Side-chain edits to a minibinder for a Lactobacillus mannose transporter subunit

This site on the Lactobacillus PTS mannose transporter subunit IIAB mixes nonpolar side chains with acidic, basic and neutral polar groups, spread over helices and loops. A binder has to cover the nonpolar surface without stripping water from polar groups that it cannot partner. All structures here are computed, and every shift in binding is a prediction, not a measurement.

Target sequence: MAIKIVVATHGNFGKEIINSASMLVGDISKITSLSLMPGMSFEDFVNEARDSLNKNKDEQILCFVDLFGGTPSNTMTALTKEFQMNVITGLNLPMLIDAYLKIQSGETNLAKLTAEEHKTGQDSVVITNEKLEENNKNV

Starting binder, 87 residues: SDKDKDKKVSPEEIKERKKAAKKIRDKALKLVDEKLKDGKITKDEAKKKKDDIEEDYGFFLEWIKSPNFSKKDQKLFEDMMDFVVDN

Computed backbone of the complex, before any changes:
């Protein structure tokens, strides 16, 4: 059973991070992005989410959201009771790219991919100034 | 064949939907207060949970006015509140 990626964010963040990822791994603009826009009704957001998820109803879904505890996060998490979907918060470029490449290489284990992207998202965040300071300690 | 006419939501039905949503919201707020009192969450965590509950409640107060609002949508609200309280 294939895995599909869905991105759900405040504003156009999800759409734009997909555009940025496309510069690095080829055109992935087909990845579904759900945007909670200013002035959008919550009903419209949920309807759009359910419509998109229903197109992948026979597939597994890995969903990336921007902010834990925000409306996209809480909505998509509640929707895991209606769809075969895992939800990861704190979307960043490394986790999106890594997930896409693993899916393209044939990954079909949603739980495994979810755990890997949870780790990739955290491990990709580095304070480069501290790396420089660590090197300078070796006098 | 006859299709059901779209019905506007009566003021009485809106009141019943609001009463149900308020009950869900009030229960969630009470549970957050209990977790804070029991030392299971910090004051900052409790504030964030309450802000999230109130924001989602505001969204549902607009949605309950829609003729398309259903029991499935009310269950979504309950599930969202349960998740916010527990996590």
């Amino acid at each position: 059973m294939a895995i599909k990626i869905v991105v759900a964010t405040h504003g156009n963040f999800g759409k734009e991070i997909i555009n940025s990822a496309s510069m690095l791994v080829g055109d992935i603009s087909k990845i579904t992005s759900l945007s909670l826009m200013p002035g959008m009704s919550f009903e419209d957001f949920v309807n759009e989410a359910r419509d998109s998820l229903n197109k992948n109803k026979d597939e597994q879904i890995l969903c990336f959201v921007d902010l834990f505890g925000g409306t996209p996060s809480n909505t998509m998490t509640a929707l895991t009771k209606e769809f075969q979907m895992n939800v990861i918060t704190g979307l960043n470029l490394p986790m999106l790219i890594d997930a896409y490449l693993k899916i393209q290489s044939g990954e079909t284990n949603l739980a495994k991919l979810t755990a890997e992207e949870h780790k990739t998202g955290q491990d990709s965040v580095v304070i480069t100034n501290e790396k420089l300071e660590e090197n300078n300690k070796n006098v | 064949s006859d299709k059901d006419k779209d019905k506007k939501v009566s003021p009485e039905e809106i009141k019943e939907r609001k009463k149900a949503a308020k009950k869900i919201r009030d229960k969630a707020l009470k549970l957050v207060d209990e977790k804070l009192k029991d030392g299971k969450i910090t004051k900052d965590e409790a504030k964030k949970k309450k802000d999230d509950i109130e924001e989602d409640y505001g969204f549902f107060l607009e949605w309950i006015k829609s003729p398309n609002f259903s029991k499935k949508d009310q269950k979504l609200f309950e599930d969202m509140m349960d998740f916010v309280v527990d996590n």

From helix 2 of the binder, Phe59, Phe60 and Trp63 gather around target Phe42, and Trp63 also reaches target Glu43 and Val46. In the following loop, binder Ser66 hydrogen bonds to target Glu43. From helix 3, Leu76 lies against target Val46, Ala78 and Leu79, Met80 against target Phe42, and Phe83 against target Phe68 and Thr77. Binder Lys72 and Asp73 form salt bridges with target Glu82 and Arg50, respectively. Each step edits the parent, meaning the best binder so far.

Step 1, F59I, comes out behind in the prediction. Isoleucine still touches target Phe42 from helix 2, but neighboring binder Phe60 loses its contact with that ring. The branched side chain may support this aromatic cluster less well than a flat ring does. The parent stays.

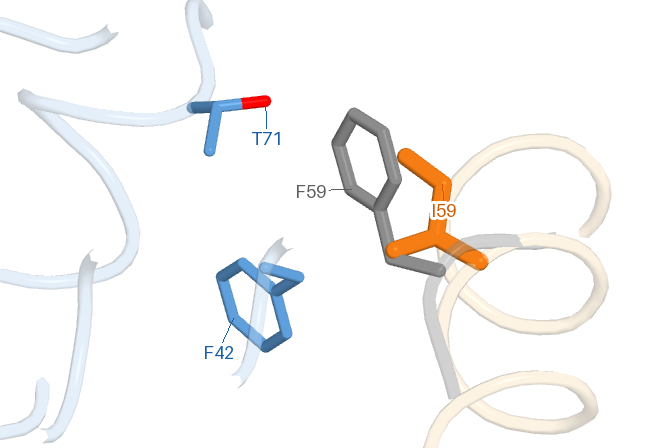
F59I beside target Phe42 and Thr71, with the old side chain in gray, the new one in orange and target residues in blue. Here and below, any dashes link polar atoms that lie close in one sampled model; some don't hold up in repeat predictions, and the text doesn't count them.

Step 2 pairs S66A with D79G and is computed to be strongly unfavorable. No reliable bound structure emerges. Alanine lacks the hydroxyl that bonded to target Glu43, while glycine, replacing an aspartate that only grazed target Ala78 and Lys81, may loosen helix 3. Either could be responsible, and both are dropped.

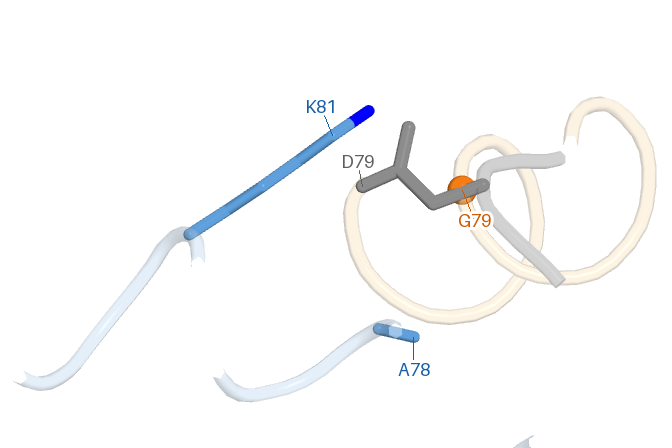
D79G near target Ala78 and Lys81.

With K72R, step 3 is predicted to bind more tightly. Like lysine, this helix 3 arginine touches target Arg50 and Glu82, forming a salt bridge with the glutamate despite the positive charge nearby. The unchanged contacts do not explain the gain, though the broad guanidinium group may pair better with a carboxylate. K72R enters the parent.

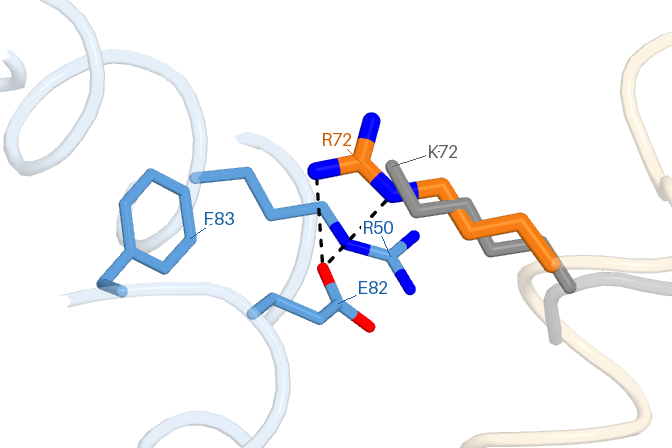
K72R with target Arg50, Glu82 and Phe83.

Step 4 makes W63F and V84N, and the prediction puts it behind. In the parent, binder Trp63 also hydrogen bonds to target Glu43. Phenylalanine keeps contact with target Phe42 and Glu43, but has no ring NH to donate and no longer reaches target Val46. Binder position 84, on helix 3, only brushes target Asn74 before and after. The contacts point toward the smaller ring as the cause, without isolating it. Neither edit is kept.

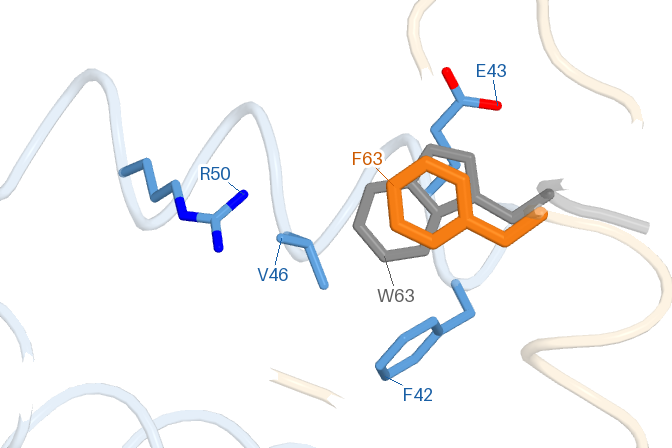
W63F among target Phe42, Glu43, Val46 and Arg50.

In step 5, L76R with V84Q is predicted to bind far more weakly, and is discarded. The model cannot place this binder with confidence. Binder Leu76 occupied the nonpolar patch of target Val46, Ala78 and Leu79, where burying a charge is probably costly. Binder Val84 had little contact to lose, although glutamine may still contribute.

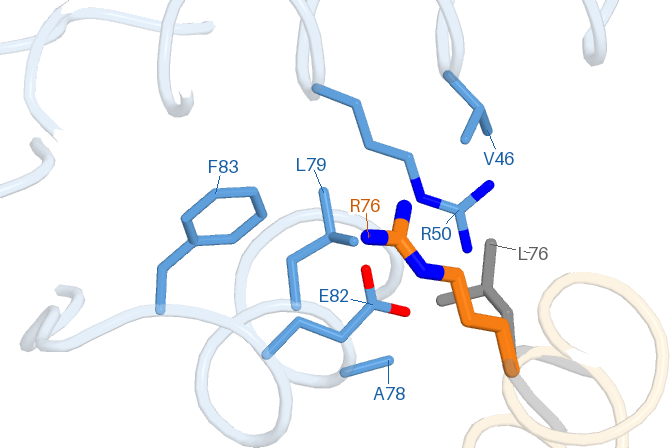
L76R, laid onto the parent's pose, near target Val46, Ala78 and Leu79.

Step 6 combines W63F with D79A and comes out far behind in the prediction. Phenylalanine again gives up target Val46 and the hydrogen bond to target Glu43, while alanine touches target Ala78 as the parent's aspartate does. The larger setback than in step 4 hints that binder Asp79 offers something beyond that contact, perhaps attraction to target Lys81. The parent is unchanged.

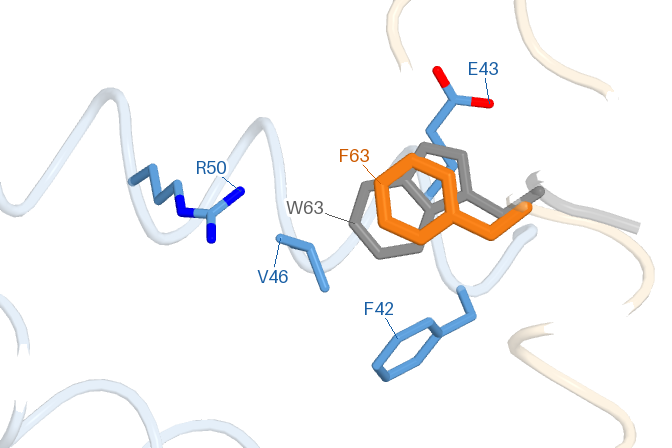
W63F facing target Phe42, Glu43, Val46 and Arg50.

K71E, in step 7, leaves predicted binding about level. Neither side chain keeps a lasting contact with the target from this helix 3 position, which probably explains why a charge reversal matters so little. The parent keeps Lys71.

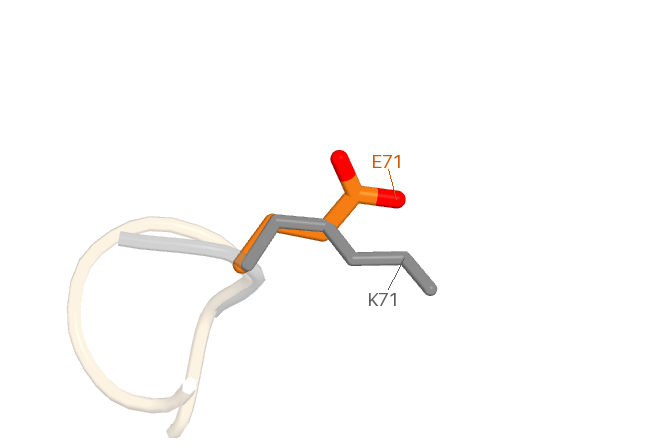
K71E, with no target residue near enough to draw.

Step 8, F60L with D79M, is computed to be highly unfavorable. Binder Phe60 rested against target Phe42 and binder Asp79 against target Ala78, but the variant has no dependable bound structure to compare. Losing the ring, the charge or both could account for the result. Both edits are set aside.

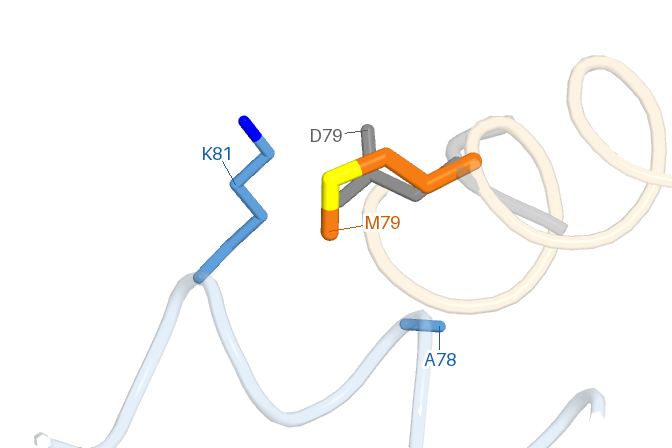
D79M beside target Ala78 and Lys81.

Step 9 introduces W63H and F83W, and predicted binding is much weaker. The variant's placement is uncertain. Histidine probably covers less of target Phe42 and Val46 than tryptophan did, while the enlarged ring at binder position 83 may crowd target Phe68, Asn74 and Thr77, which phenylalanine touched. The effects cannot be separated, and the parent stands.

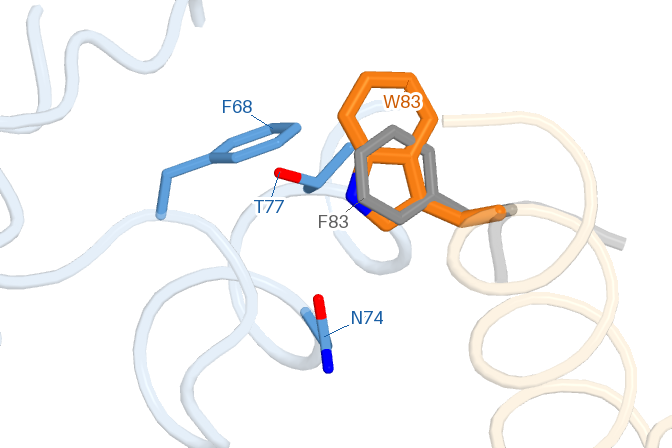
F83W with target Phe68, Asn74 and Thr77.

F59P and S66A together put step 10 behind in the prediction. Proline hardly reaches target Phe42 and may distort helix 2, and target Glu43 loses its hydrogen bonds from binder positions 66 and 63. Binder Asp56 gains a hydrogen bond to target Thr71, and binder Met80 meets target Asn74 and Thr75, but apparently these do not compensate. Neither edit carries forward.

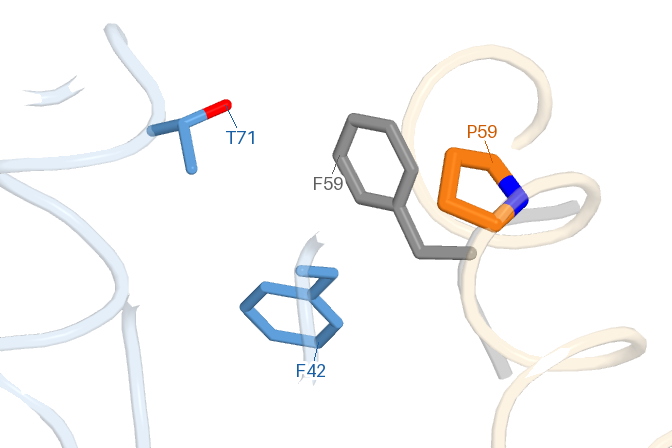
F59P near target Phe42 and Thr71.

Step 11, F60I with R72E, falls far behind in the prediction and is dropped. Isoleucine loses steady contact with target Phe42. Glutamate makes a backbone-mediated hydrogen bond with target Arg50, but the salt bridge to target Glu82 is gone. An acid might seem well suited to the nearby arginine, yet it may also be repelled by that glutamate. Either edit could carry much of the cost.

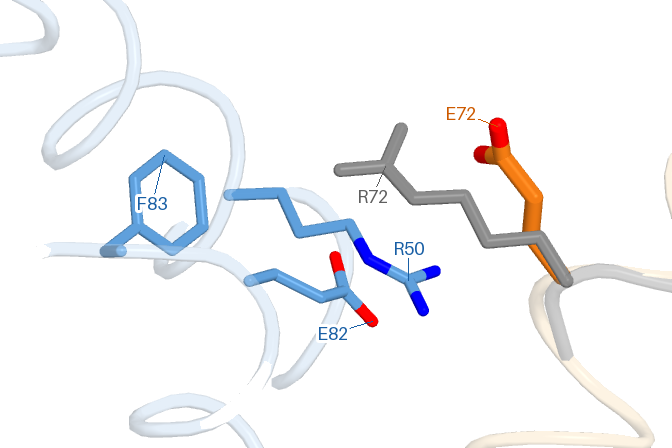
R72E beside target Arg50, Glu82 and Phe83.

For step 12, R72Y and L76I are computed to be very unfavorable. The new contacts are unknown because the modelled complex is unreliable. Tyrosine cannot form a salt bridge with target Glu82, and isoleucine, which branches closer to the backbone than leucine, may fit poorly among target Val46, Ala78 and Leu79. The parent is retained.

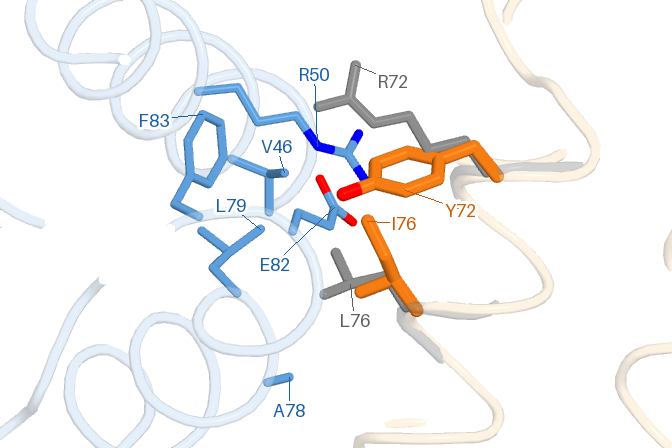
L76I and R72Y, laid onto the parent's pose, with target Val46, Arg50, Ala78, Leu79 and Glu82.

Step 13 makes R72I and D79E and is predicted to bind much more weakly, so neither is kept. Again no trustworthy arrangement results. Isoleucine removes the charge that paired with target Glu82, whereas glutamate preserves the charge beside target Ala78 and adds length. The former is the more drastic chemical change, but the latter is not tested alone.

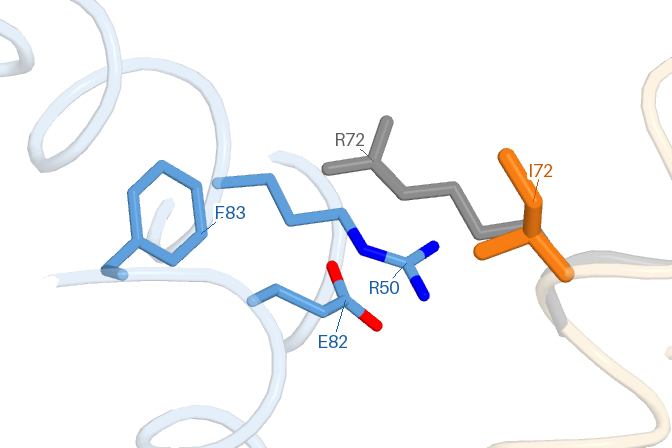
R72I, laid onto the parent's pose, near target Arg50, Glu82 and Phe83.

Step 14 pairs D56E with F59H and comes out ahead in the prediction. Binder Asp56, on helix 2, had no stable contact, while glutamate hydrogen bonds to target Thr71 and Asn74, plausibly because of its extra methylene. Histidine keeps a flat ring against target Phe42 and adds contact with the polar target Thr71. Elsewhere, binder Met80 gains target Asn74 and Ala78, and binder Trp63 loses its hydrogen bond to target Glu43. The gain belongs to the pair, and both join the parent.

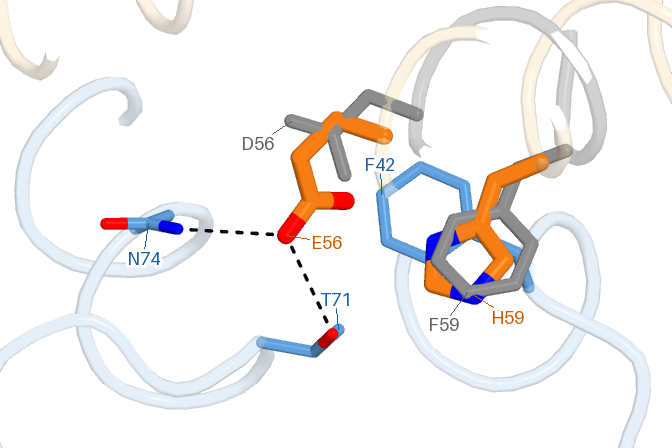
F59H and D56E with target Phe42, Thr71 and Asn74.

V84I, in step 15, is computed to be favorable and is carried forward. Valine only skimmed target Asn74, whereas isoleucine rests against it, suggesting that the added carbon fills a small gap. The wider interface shifts too: binder Asp52, Glu56 and Met80 settle against target Gly69, Thr71 and Thr75, respectively. Binder Asp79 and Met80 leave target Ala78, and Met80 also leaves target Phe42. Some of the benefit may come from this repositioning.

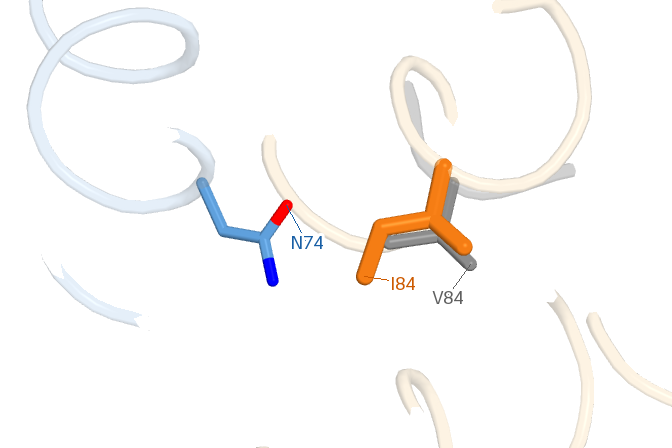
V84I next to target Asn74.

Step 16, H59M with R72K, lands far behind in the prediction. Methionine keeps target Phe42 but loses target Thr71, and lysine makes the same contacts as arginine. Binder Asp52, Glu56 and Phe60 lose their packing with target Gly69, Thr71 and Phe42, although binder Met80 and Phe83 regain target Phe42 and Phe68. Step 3 suggests that returning to lysine costs something, and losing the ring at binder position 59 probably adds to it. The parent stays.

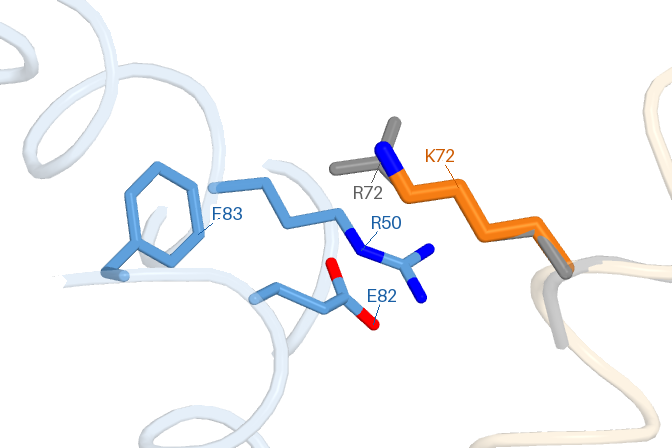
R72K with target Arg50, Glu82 and Phe83.

With R72Y and F83Q, step 17 is predicted to bind far more weakly. The model finds no convincing complex. Tyrosine removes the positive partner of target Glu82, and glutamine replaces a binder ring that lay across target Thr77, Ala78 and Lys81 with a polar amide. Both losses could matter, and neither edit is adopted.

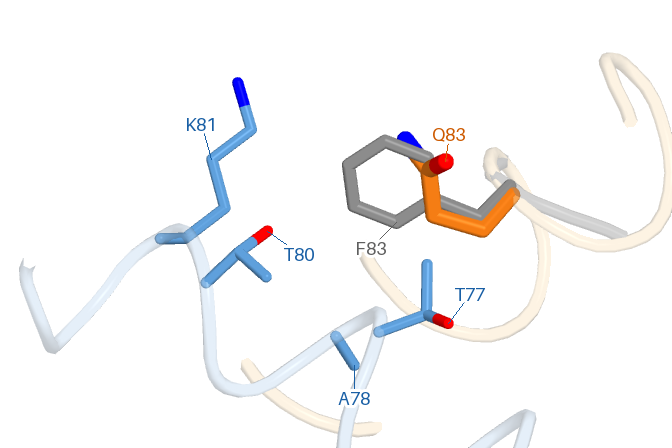
F83Q, laid onto the parent's pose, near target Thr77, Ala78, Thr80 and Lys81.

Step 18 makes D52N and E55K and is predicted to bind more tightly. On helix 2, asparagine keeps the aspartate's contact with target Gly69 and adds hydrogen bonds to that residue's backbone and to target Asn74. Lysine, replacing a glutamate that scarcely met target Thr71, also bonds to the target Gly69 backbone. Both edits exchange an acid for a hydrogen bond donor, which would suit an exposed backbone carbonyl, though their separate shares are unknown. Binder Arg72 loses close packing with target Glu82 but keeps the salt bridge. Both edits are retained.

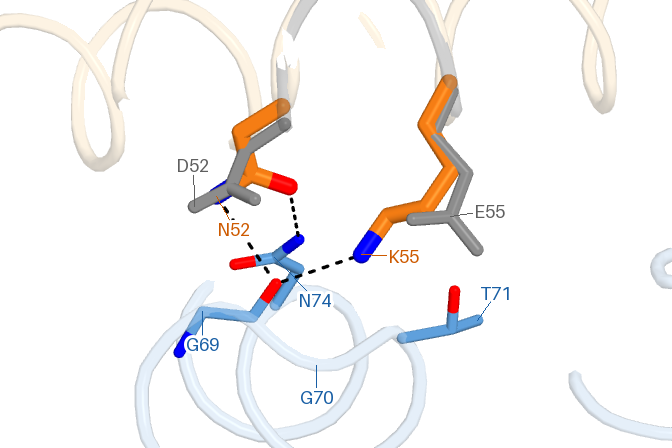
D52N and E55K beside target Gly69, Gly70, Thr71 and Asn74.

The best design overall is that of step 18. It carries D52N, E55K, D56E, F59H, K72R and V84I, has a confidently modelled interface, and comes out far ahead of the start in the prediction.

Final binder: SDKDKDKKVSPEEIKERKKAAKKIRDKALKLVDEKLKDGKITKDEAKKKKDNIEKEYGHFLEWIKSPNFSKRDQKLFEDMMDFIVDN

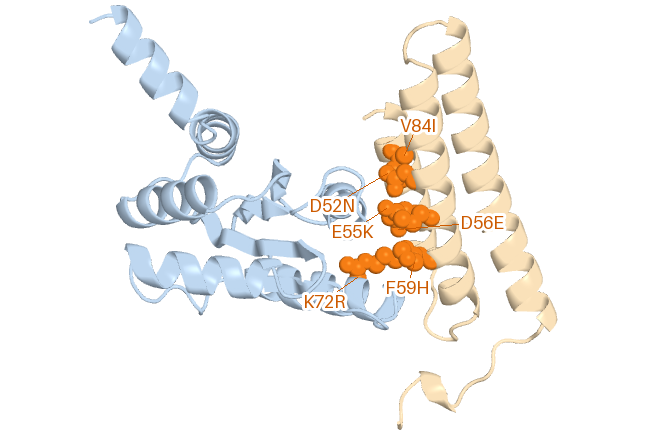
The whole final complex, with the target in pale blue, the binder in pale orange and side chains that differ from the start as orange spheres.

The predictions favor a binder that covers target Phe42 and Val46 with rings, here His59, Phe60 and Trp63, and sets Leu76 against target Val46, Ala78 and Leu79. Nonpolar binder Met80, Phe83 and Ile84 extend the cover over target Asn74, Thr75 and Thr77. Around target Gly69, Thr71 and Asn74, they favor hydrogen bonding side chains with enough reach: donors at binder positions 52 and 55, and glutamate at 56. At the charged edge, arginine is the best residue tried at binder position 72, opposite target Glu82, while binder Asp73 and Ser66 remain paired with target Arg50 and Glu43.

The predictions argue against removing the rings at binder positions 59 and 60, shrinking Trp63, placing a charge at 76, giving up the positive charge at 72, or replacing binder Ser66, Asp79 or Phe83. Most of these cautions rest on paired edits, so they are firmer for the combinations than for any single position.